The target was a RelE/ParE family plasmid stabilization system protein from Capnocytophaga: MSFSLIFHPRAEKELNDIIDYYNVFRENLGFEAYNEIVDYIETLKDFSFVVPKKYEEVRIFFTKRFHFGIHYIVLEELSEVIIIAIINTKQQIKEHQIFNRISDIKD

The starting antibody Fv, numbered sequentially along each chain, was: VH: EVQLVESGGGLVQPGGSLRLSCAASGFIFGIYSMNWVRQAPGKGLEWVGEIANKRYSYTTHYAESVKGRFTISRDDSKNSLYLQMNSLKTEDTAVYYCARNSQLFRYKDHQLADLDPWGQGTTVTVSS VL: DIVMTQTPLSLSVTPGQPASISCKSSQSLLLRKGSTLLNWVLQKPGQSPQRLIYEASLRASGVPDRFSGSGSGTDFTLKISRVEAEDVGVYYCMQGLTPVTFGQGTKLEIK

Modelled complex:
């Protein structure tokens, strides 16, 4: 069963910021980061439940090369995967910010 | 520095053709959908059309007012966006802007638009 | 096509005073709870348009916090808490569903 992908606006911004960050270092590096992250996100359409919950309802799918955690929730009744945040794995997770984003969507 | 620079505007007679270019720099052009927006003298903004990136097969969409007469294309190797305008009418007289779509994903097959940045514009005048 | 209707079409404001611009869409811009494709764009005199607000309420980078957007569904508002001389120009609301459409614009002038 394929799920619809929904992006919180701040997650979309984070992806744009990641792309811009890597573009500064090398011409094609942002493009490579974009492709890995998007490829990982796209797999969640079919494999959203394979990744166990990390905290509360949140699941984190980790990219391998570029070291990002894709934070998402699954709304099974709506067949939706909500991308909440895309955060560098070396960055400390601020869970209250993630919960605020979830509240934006669920309320 | 992120920049979009349009060129190719000018004076053309009704029924004529003109090709606009938009040169992009300072960002990875190939991952963004791109748009054309125009503004007739003294008037508001009017969307002309869009072209998707390679991931979405370069699919195009056009405003009804230009469909069949205008063609959007891009060359990612040259960081360039193009607008081919054929069968030009006086109502096509406008400043033409290219704009980057910062929305990277479709929702249920709908391309979503969030235009940033915009170029400086190039003027097209269609007059006898 | 989704019709975007702005009011007022012209606004003359004393510096330091608030300003408010309304934008109404002919159908809901809510894609899903928490996602609304409504942007505000400013065109200063002699300049190209620039993004001010996206997702109805989020300020674009570099936009002062005196600008705020609100609303959902079909009714949207842009507010400037204290108008400054640099704020003059034409403000457009924009909906991001294909085909993309704009409001008529609201010209902001300083008295």
């Amino acid at each position: 069963m394929s799920f619809s992908l929904i992006f919180h606006p701040r997650a979309e911004k984070e992806l744009n910021d990641i792309i811009d960050y890597y573009n500064v270092f090398r011409e094609n590096l942002g493009f490579e980061a974009y492709n890995e992250i998007v490829d990982y996100i796209e797999t969640l359409k079919d494999f959203s439940f394979v990744v166990p919950k990390k905290y509360e309802e949140v699941r984190i799918f980790f990219t391998k090369r570029f070291h990002f955690g894709i934070h998402y929730i699954v709304l099974e009744e709506l067949s939706e995967v909500i991308i909440i945040a895309i955060i560098n794995t070396k960055q400390q997770i601020k869970e209250h910010q993630i919960f605020n984003r979830i509240s934006d969507i669920k309320d | 520095e992120v920049q979009l620079v349009e060129s190719g505007g000018g004076l053309v007679q009704p029924g004529g053709s003109l090709r606009l270019s938009c040169a992009a720099s300072g960002f990875i052009f190939g991952i963004y959908s791109m748009n054309w927006v125009r503004q007739a003298p003294g008037k508001g903004l009017e969307w002309v059309g869009e072209i998707a990136n390679k991931r979405y097969s370069y699919t195009t969409h056009y405003a009804e007012s230009v469909k069949g007469r205008f063609t959007i294309s891009r060359d990612d190797s040259k960081n360039s966006l193009y607008l081919q305008m054929n069968s030009l009418k006086t109502e096509d007289t406008a400043v033409y802007y290219c704009a980057r779509n910062s929305q990277l994903f479709r929702y249920k097959d709908h391309q979503l638009a969030d235009l940033d940045p915009w170029g400086q514009g190039t003027t097209v005048t269609v007059s006898s | 096509d989704i019709v975007m209707t702005q009011t007022p079409l012209s606004l003359s404001v004393t510096p330091g005073q608030p300003a408010s611009i309304s934008c109404k869409s002919s159908q809901s811009l809510l894609l899903r709870k928490g996602s609304t494709l409504l942007n505000w764009v400013l065109q200063k005199p002699g300049q190209s348009p620039q993004r001010l607000i996206y997702e109805a309420s989020l300020r674009a980078s570099g936009v002062p916090d005196r600008f705020s957007g609100s609303g959902s569904g079909t009714d949207f508002t842009l507010k400037i808490s204290r108008v400054e001389a640099e704020d003059v120009g034409v403000y457009y609301c924009m909906q991001g569903l294909t085909p993309v459409t704009f409001g008529q614009g609201t010209k902001l002038e300083i008295k």

All structures and binding effects described here were predicted by computation, and none was measured experimentally.

The first mutant carried heavy Y107→I in CDR-H3, where tyrosine rested against target I6. It ranked lower than the starting design, which remained the reference for comparison. The isoleucine could not be placed reliably, but a small branched side chain may have been a poor substitute for a broad ring.

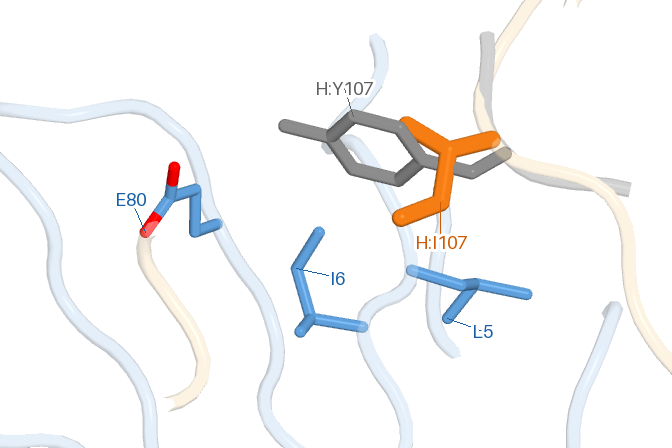
Heavy Y107→I, with the old side chain in gray, the new one in orange, and target L5, I6 and E80 in blue. These views use one predicted model apiece and draw its polar contacts as dashes; the text follows the consensus of the predictions, so the two can differ.

Light G34→K added a side chain to a CDR-L1 glycine that only grazed target P9, D104 and I105. Predicted binding was essentially unchanged, and glycine was kept. Lysine made fuller contact with the same residues, but the cost of confining a flexible, charged chain may have offset the gain.

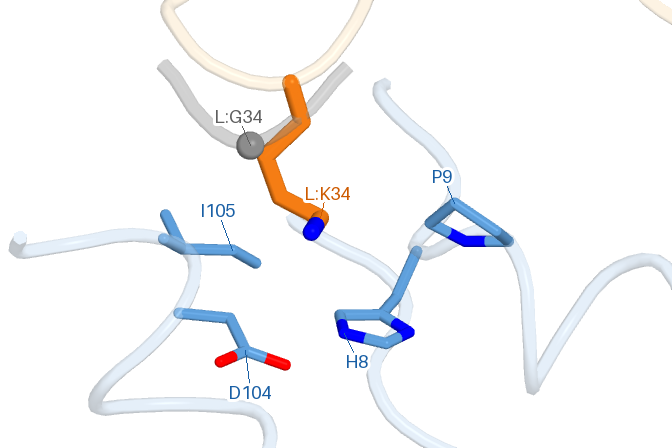
Light G34→K beside target H8, P9, D104 and I105.

Heavy Y107→W enlarged the ring lying against target I6. The mutant ranked level with the reference and was not adopted. Tryptophan preserved the contact, while heavy R55 came to touch target Y34. Either aromatic residue apparently covered I6 adequately.

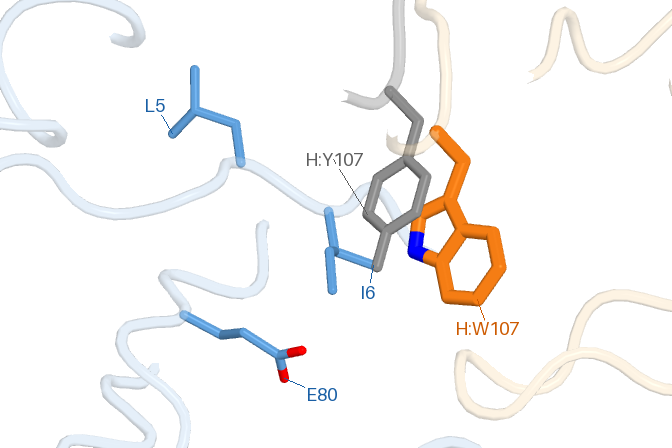
Heavy Y107→W with target L5, I6 and E80.

Heavy L104→W replaced a CDR-H3 leucine that sat among target L15, N16 and Y34 and hydrogen-bonded through its backbone to target E12. The change was computed to be strongly unfavorable and was discarded. The position of the tryptophan was uncertain, though the indole was plausibly too large for the space between the target helices.

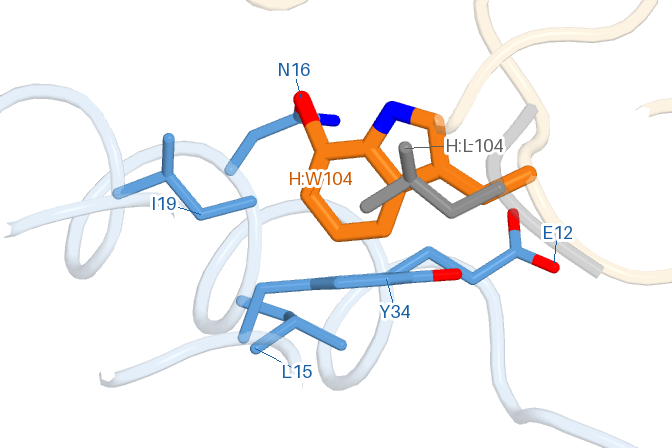
Heavy L104→W among target E12, L15, N16, I19 and Y34.

Light G34→F put an aromatic ring where glycine had skimmed target P9, D104 and I105. The modelled interface improved greatly, and this mutant became the reference. Phenylalanine lay against target H8, P9, I82 and I105. In addition, heavy K108 formed a salt bridge with target E80, and light S35 met target P9. A rigid, nonpolar ring probably suited this largely hydrophobic patch better than lysine had.

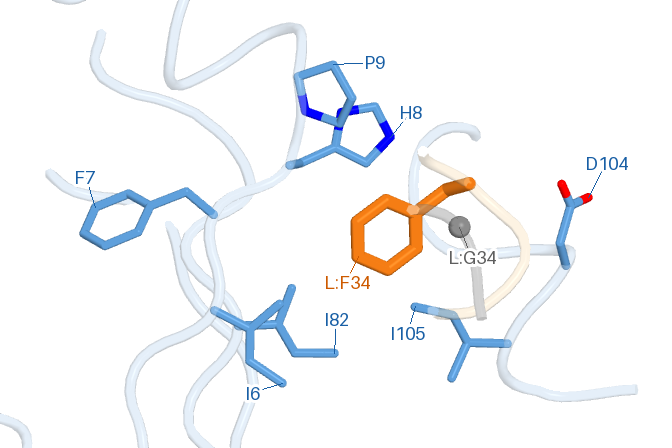
Light G34→F with target residues including H8, P9, I82 and I105.

Heavy F105→R introduced a charge where a CDR-H3 phenylalanine touched target F7, E12, L15 and V38. It was predicted to diminish binding and was dropped. Arginine stayed against F7 and E12, hydrogen-bonding to the backbone of the former and forming a salt bridge with the latter. Heavy N53 and Y56 also gained hydrogen bonds to target Y34 and E42, respectively. These polar gains seemingly did not repay the lost hydrophobic contact with target L15 and V38.

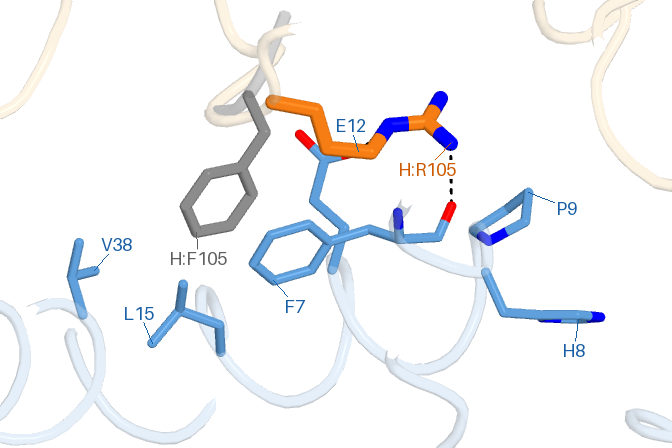
Heavy F105→R with target residues including F7, E12, L15 and V38.

In CDR-H2, heavy R55→I removed an arginine that hydrogen-bonded to target Y34 and N35, leaned on V38 and formed a salt bridge with D39. The mutant ranked far lower, so arginine stayed. Isoleucine offered only nonpolar contact with Y34 and V38. Heavy I28 also parted from target N23 and G30, and heavy Y32 lost its hydrogen bond to target N16. Despite some gains elsewhere, this suggested that the arginine's polar bonds helped seat the heavy chain.

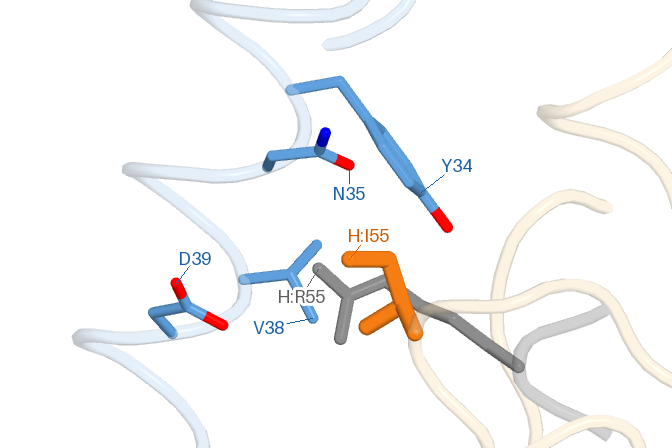
Heavy R55→I facing target Y34, N35, V38 and D39.

Heavy R55→N exchanged the same arginine, which spanned target Y34, N35, V38 and D39, for a neutral amide. The modelled interface deteriorated, and the reference stood. Asparagine touched only V38, and heavy S102 lost its backbone hydrogen bond to target N16, although other contacts formed with target Y34 and E80. Polarity alone appeared insufficient without arginine's reach and charge.

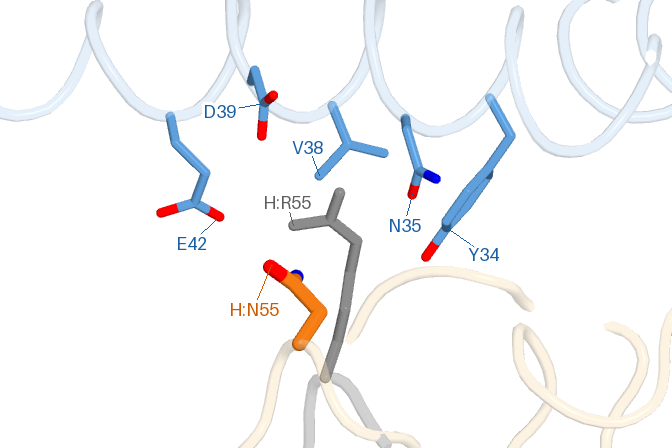
Heavy R55→N near target Y34, N35, V38, D39 and E42.

Heavy S102→L altered a CDR-H3 serine whose backbone hydrogen-bonded to target N16. The change was predicted to boost binding and joined light F34 in the reference. Leucine kept that bond, and heavy R55 gained one to the backbone of target N35. With no new contact from the leucine itself, the cause was unclear, though an effect on loop conformation was possible.

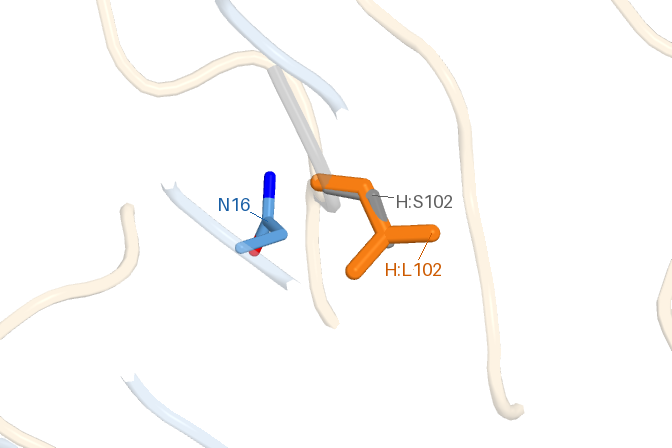
Heavy S102→L next to target N16.

Light S35→L placed a larger, nonpolar residue where a CDR-L1 serine met target P9. It was computed to be roughly neutral and was not retained. Leucine still touched P9, but light F34 left that proline and picked up target I6 and D104. Contact seemed to have been mostly redistributed.

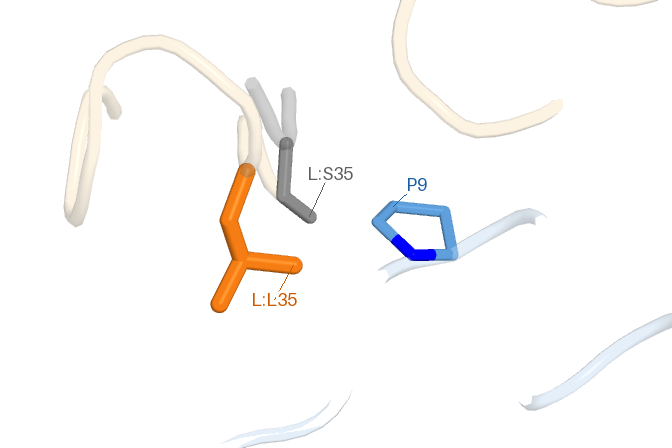
Light S35→L alongside target P9.

Heavy R55→W substituted an indole for the arginine that contacted target Y34 and V38 and bonded to N35 and D39. This mutant ranked lower and was set aside. Tryptophan lay against target V38 and E42, while heavy F105 disengaged from target E12 and heavy K108 lost its salt bridge to target E80. Bulk apparently could not replace the arginine's polar interactions.

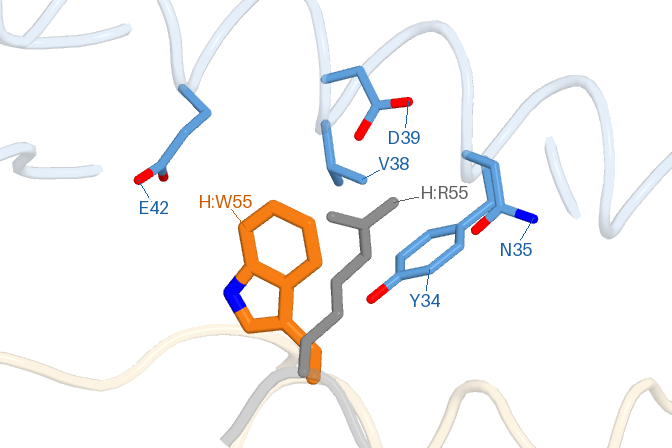
Heavy R55→W with target Y34, N35, V38, D39 and E42.

Heavy Q103→R lengthened a CDR-H3 side chain that had only marginal contact with target E12. Computed to be favorable, it was incorporated into the reference. Arginine lay along E12 and formed a salt bridge with it. This charge pairing probably outweighed the loss of backbone hydrogen bonds between heavy F105 and target E12 and between heavy R55 and target N35.

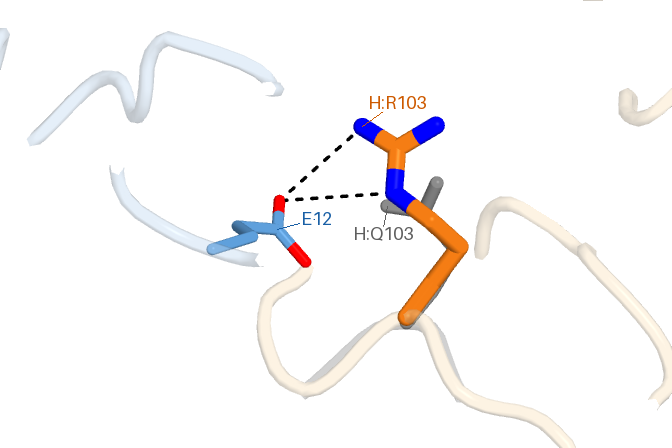
Heavy Q103→R beside target E12.

In CDR-H1, heavy I31→F enlarged a residue nestled against target I19, F31 and Y34. The modelled interface deteriorated, and isoleucine was kept. The ring had the same neighbors, but heavy R55 lost its interactions with target Y34, N35 and D39 and paired with target E42 instead. The extra bulk may have displaced that arginine.

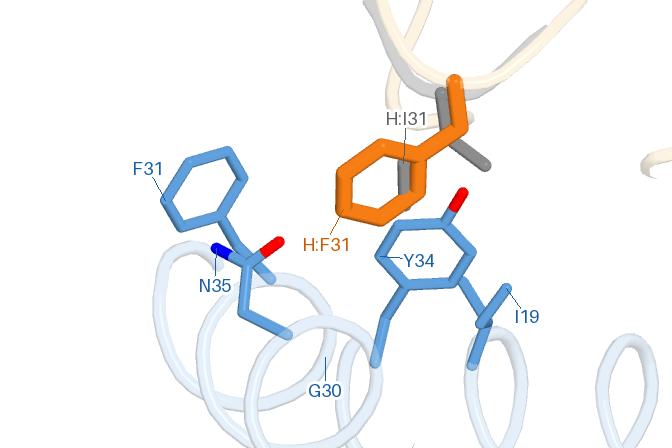
Heavy I31→F among target I19, G30, F31, Y34 and N35.

Light R32→K conserved the charge of a CDR-L1 residue salt-bridged to target E80. The ranking hardly moved, and the reference was unchanged. Lysine maintained the bridge and also touched target I6, suggesting that either basic residue could serve.

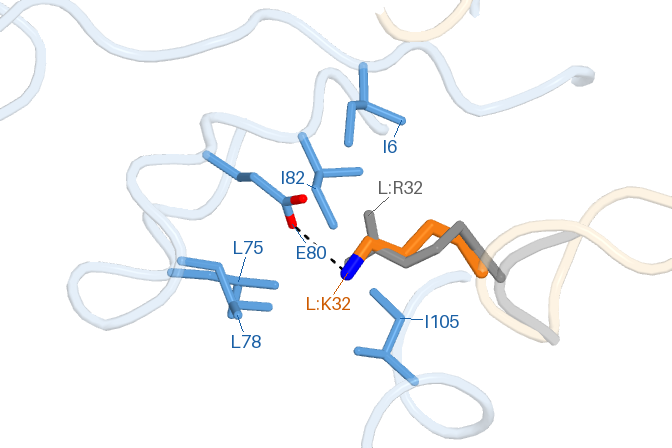
Light R32→K with target residues including I6, E80 and I82.

Heavy L104→N put a polar residue of similar size in place of the leucine adjoining target L15 and N16. It was predicted to diminish binding and was rejected. Asparagine kept the backbone bond to target E12 and hydrogen-bonded to N16, but the nonpolar contacts disappeared. Heavy Y32 also lost its bond to N16, and heavy R55 released target Y34 and N35. Taken with the tryptophan result, this implied a preference for a medium-sized hydrophobic residue.

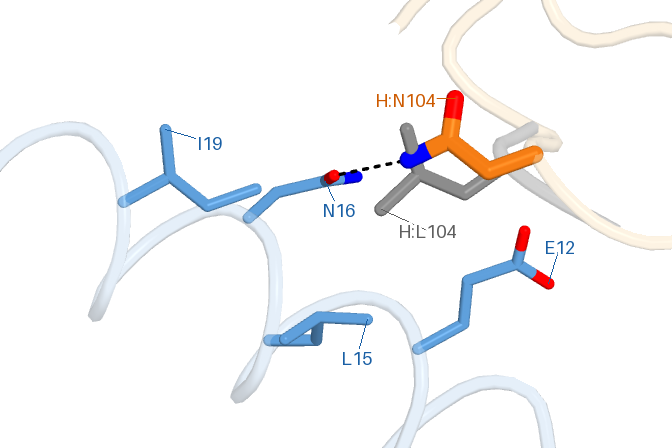
Heavy L104→N near target E12, L15, N16 and I19.

Light K33→H replaced a CDR-L1 lysine in contact with target D107. Predicted binding stayed about the same, so lysine remained. Histidine touched target D104 instead, apparently trading one peripheral contact for another.

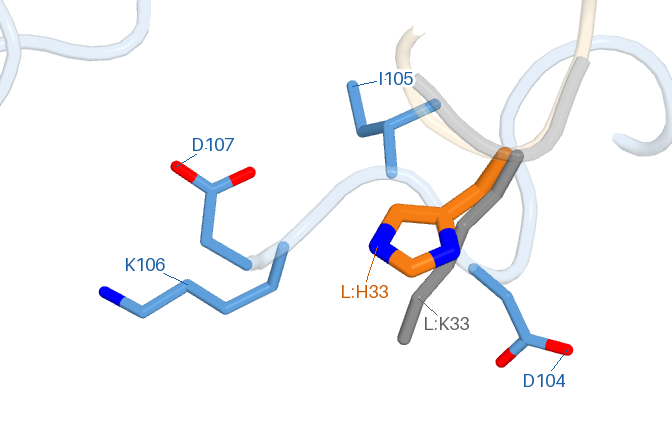
Light K33→H with target D104, I105, K106 and D107.

The best design overall, light G34→F + heavy S102→L + heavy Q103→R, ranked far higher than the start and had a confidently modelled interface. Its sequence was: VH: EVQLVESGGGLVQPGGSLRLSCAASGFIFGIYSMNWVRQAPGKGLEWVGEIANKRYSYTTHYAESVKGRFTISRDDSKNSLYLQMNSLKTEDTAVYYCARNLRLFRYKDHQLADLDPWGQGTTVTVSS VL: DIVMTQTPLSLSVTPGQPASISCKSSQSLLLRKFSTLLNWVLQKPGQSPQRLIYEASLRASGVPDRFSGSGSGTDFTLKISRVEAEDVGVYYCMQGLTPVTFGQGTKLEIK

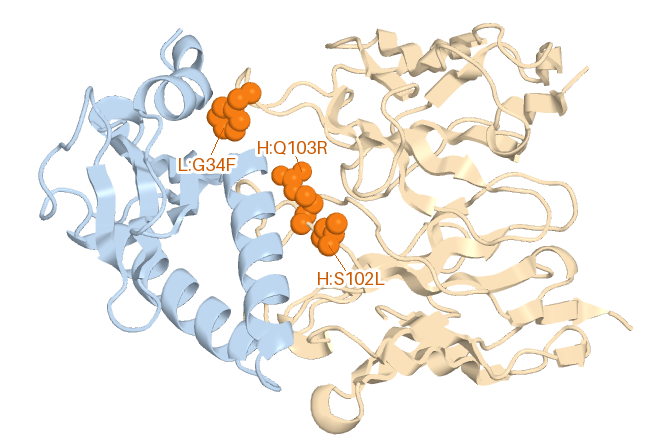
The whole final complex, with the target in pale blue, the antibody in pale orange, and side chains differing from the start as orange spheres.

Against this target, the predictions favored closely fitted hydrophobic residues flanked by positive charges. The nonpolar contacts were best supplied by phenylalanine at light 34 against target H8, P9, I82 and I105, leucine at heavy 104 and phenylalanine at heavy 105 around target L15, and isoleucine at heavy 31 against target I19, F31 and Y34. An aromatic ring was preferred at heavy 107, as was leucine over serine at heavy 102, the latter for unclear reasons. Arginine was favored at heavy 55 for target N35 and D39 and at heavy 103 for target E12, while either arginine or lysine at light 32 paired with target E80. Light 33 and 35 tolerated the changes tried. The predictions weighed against large rings at heavy 31 or 104, polar residues at heavy 104 or 105, and loss of the arginine at heavy 55, even when new hydrogen bonds or salt bridges appeared in exchange.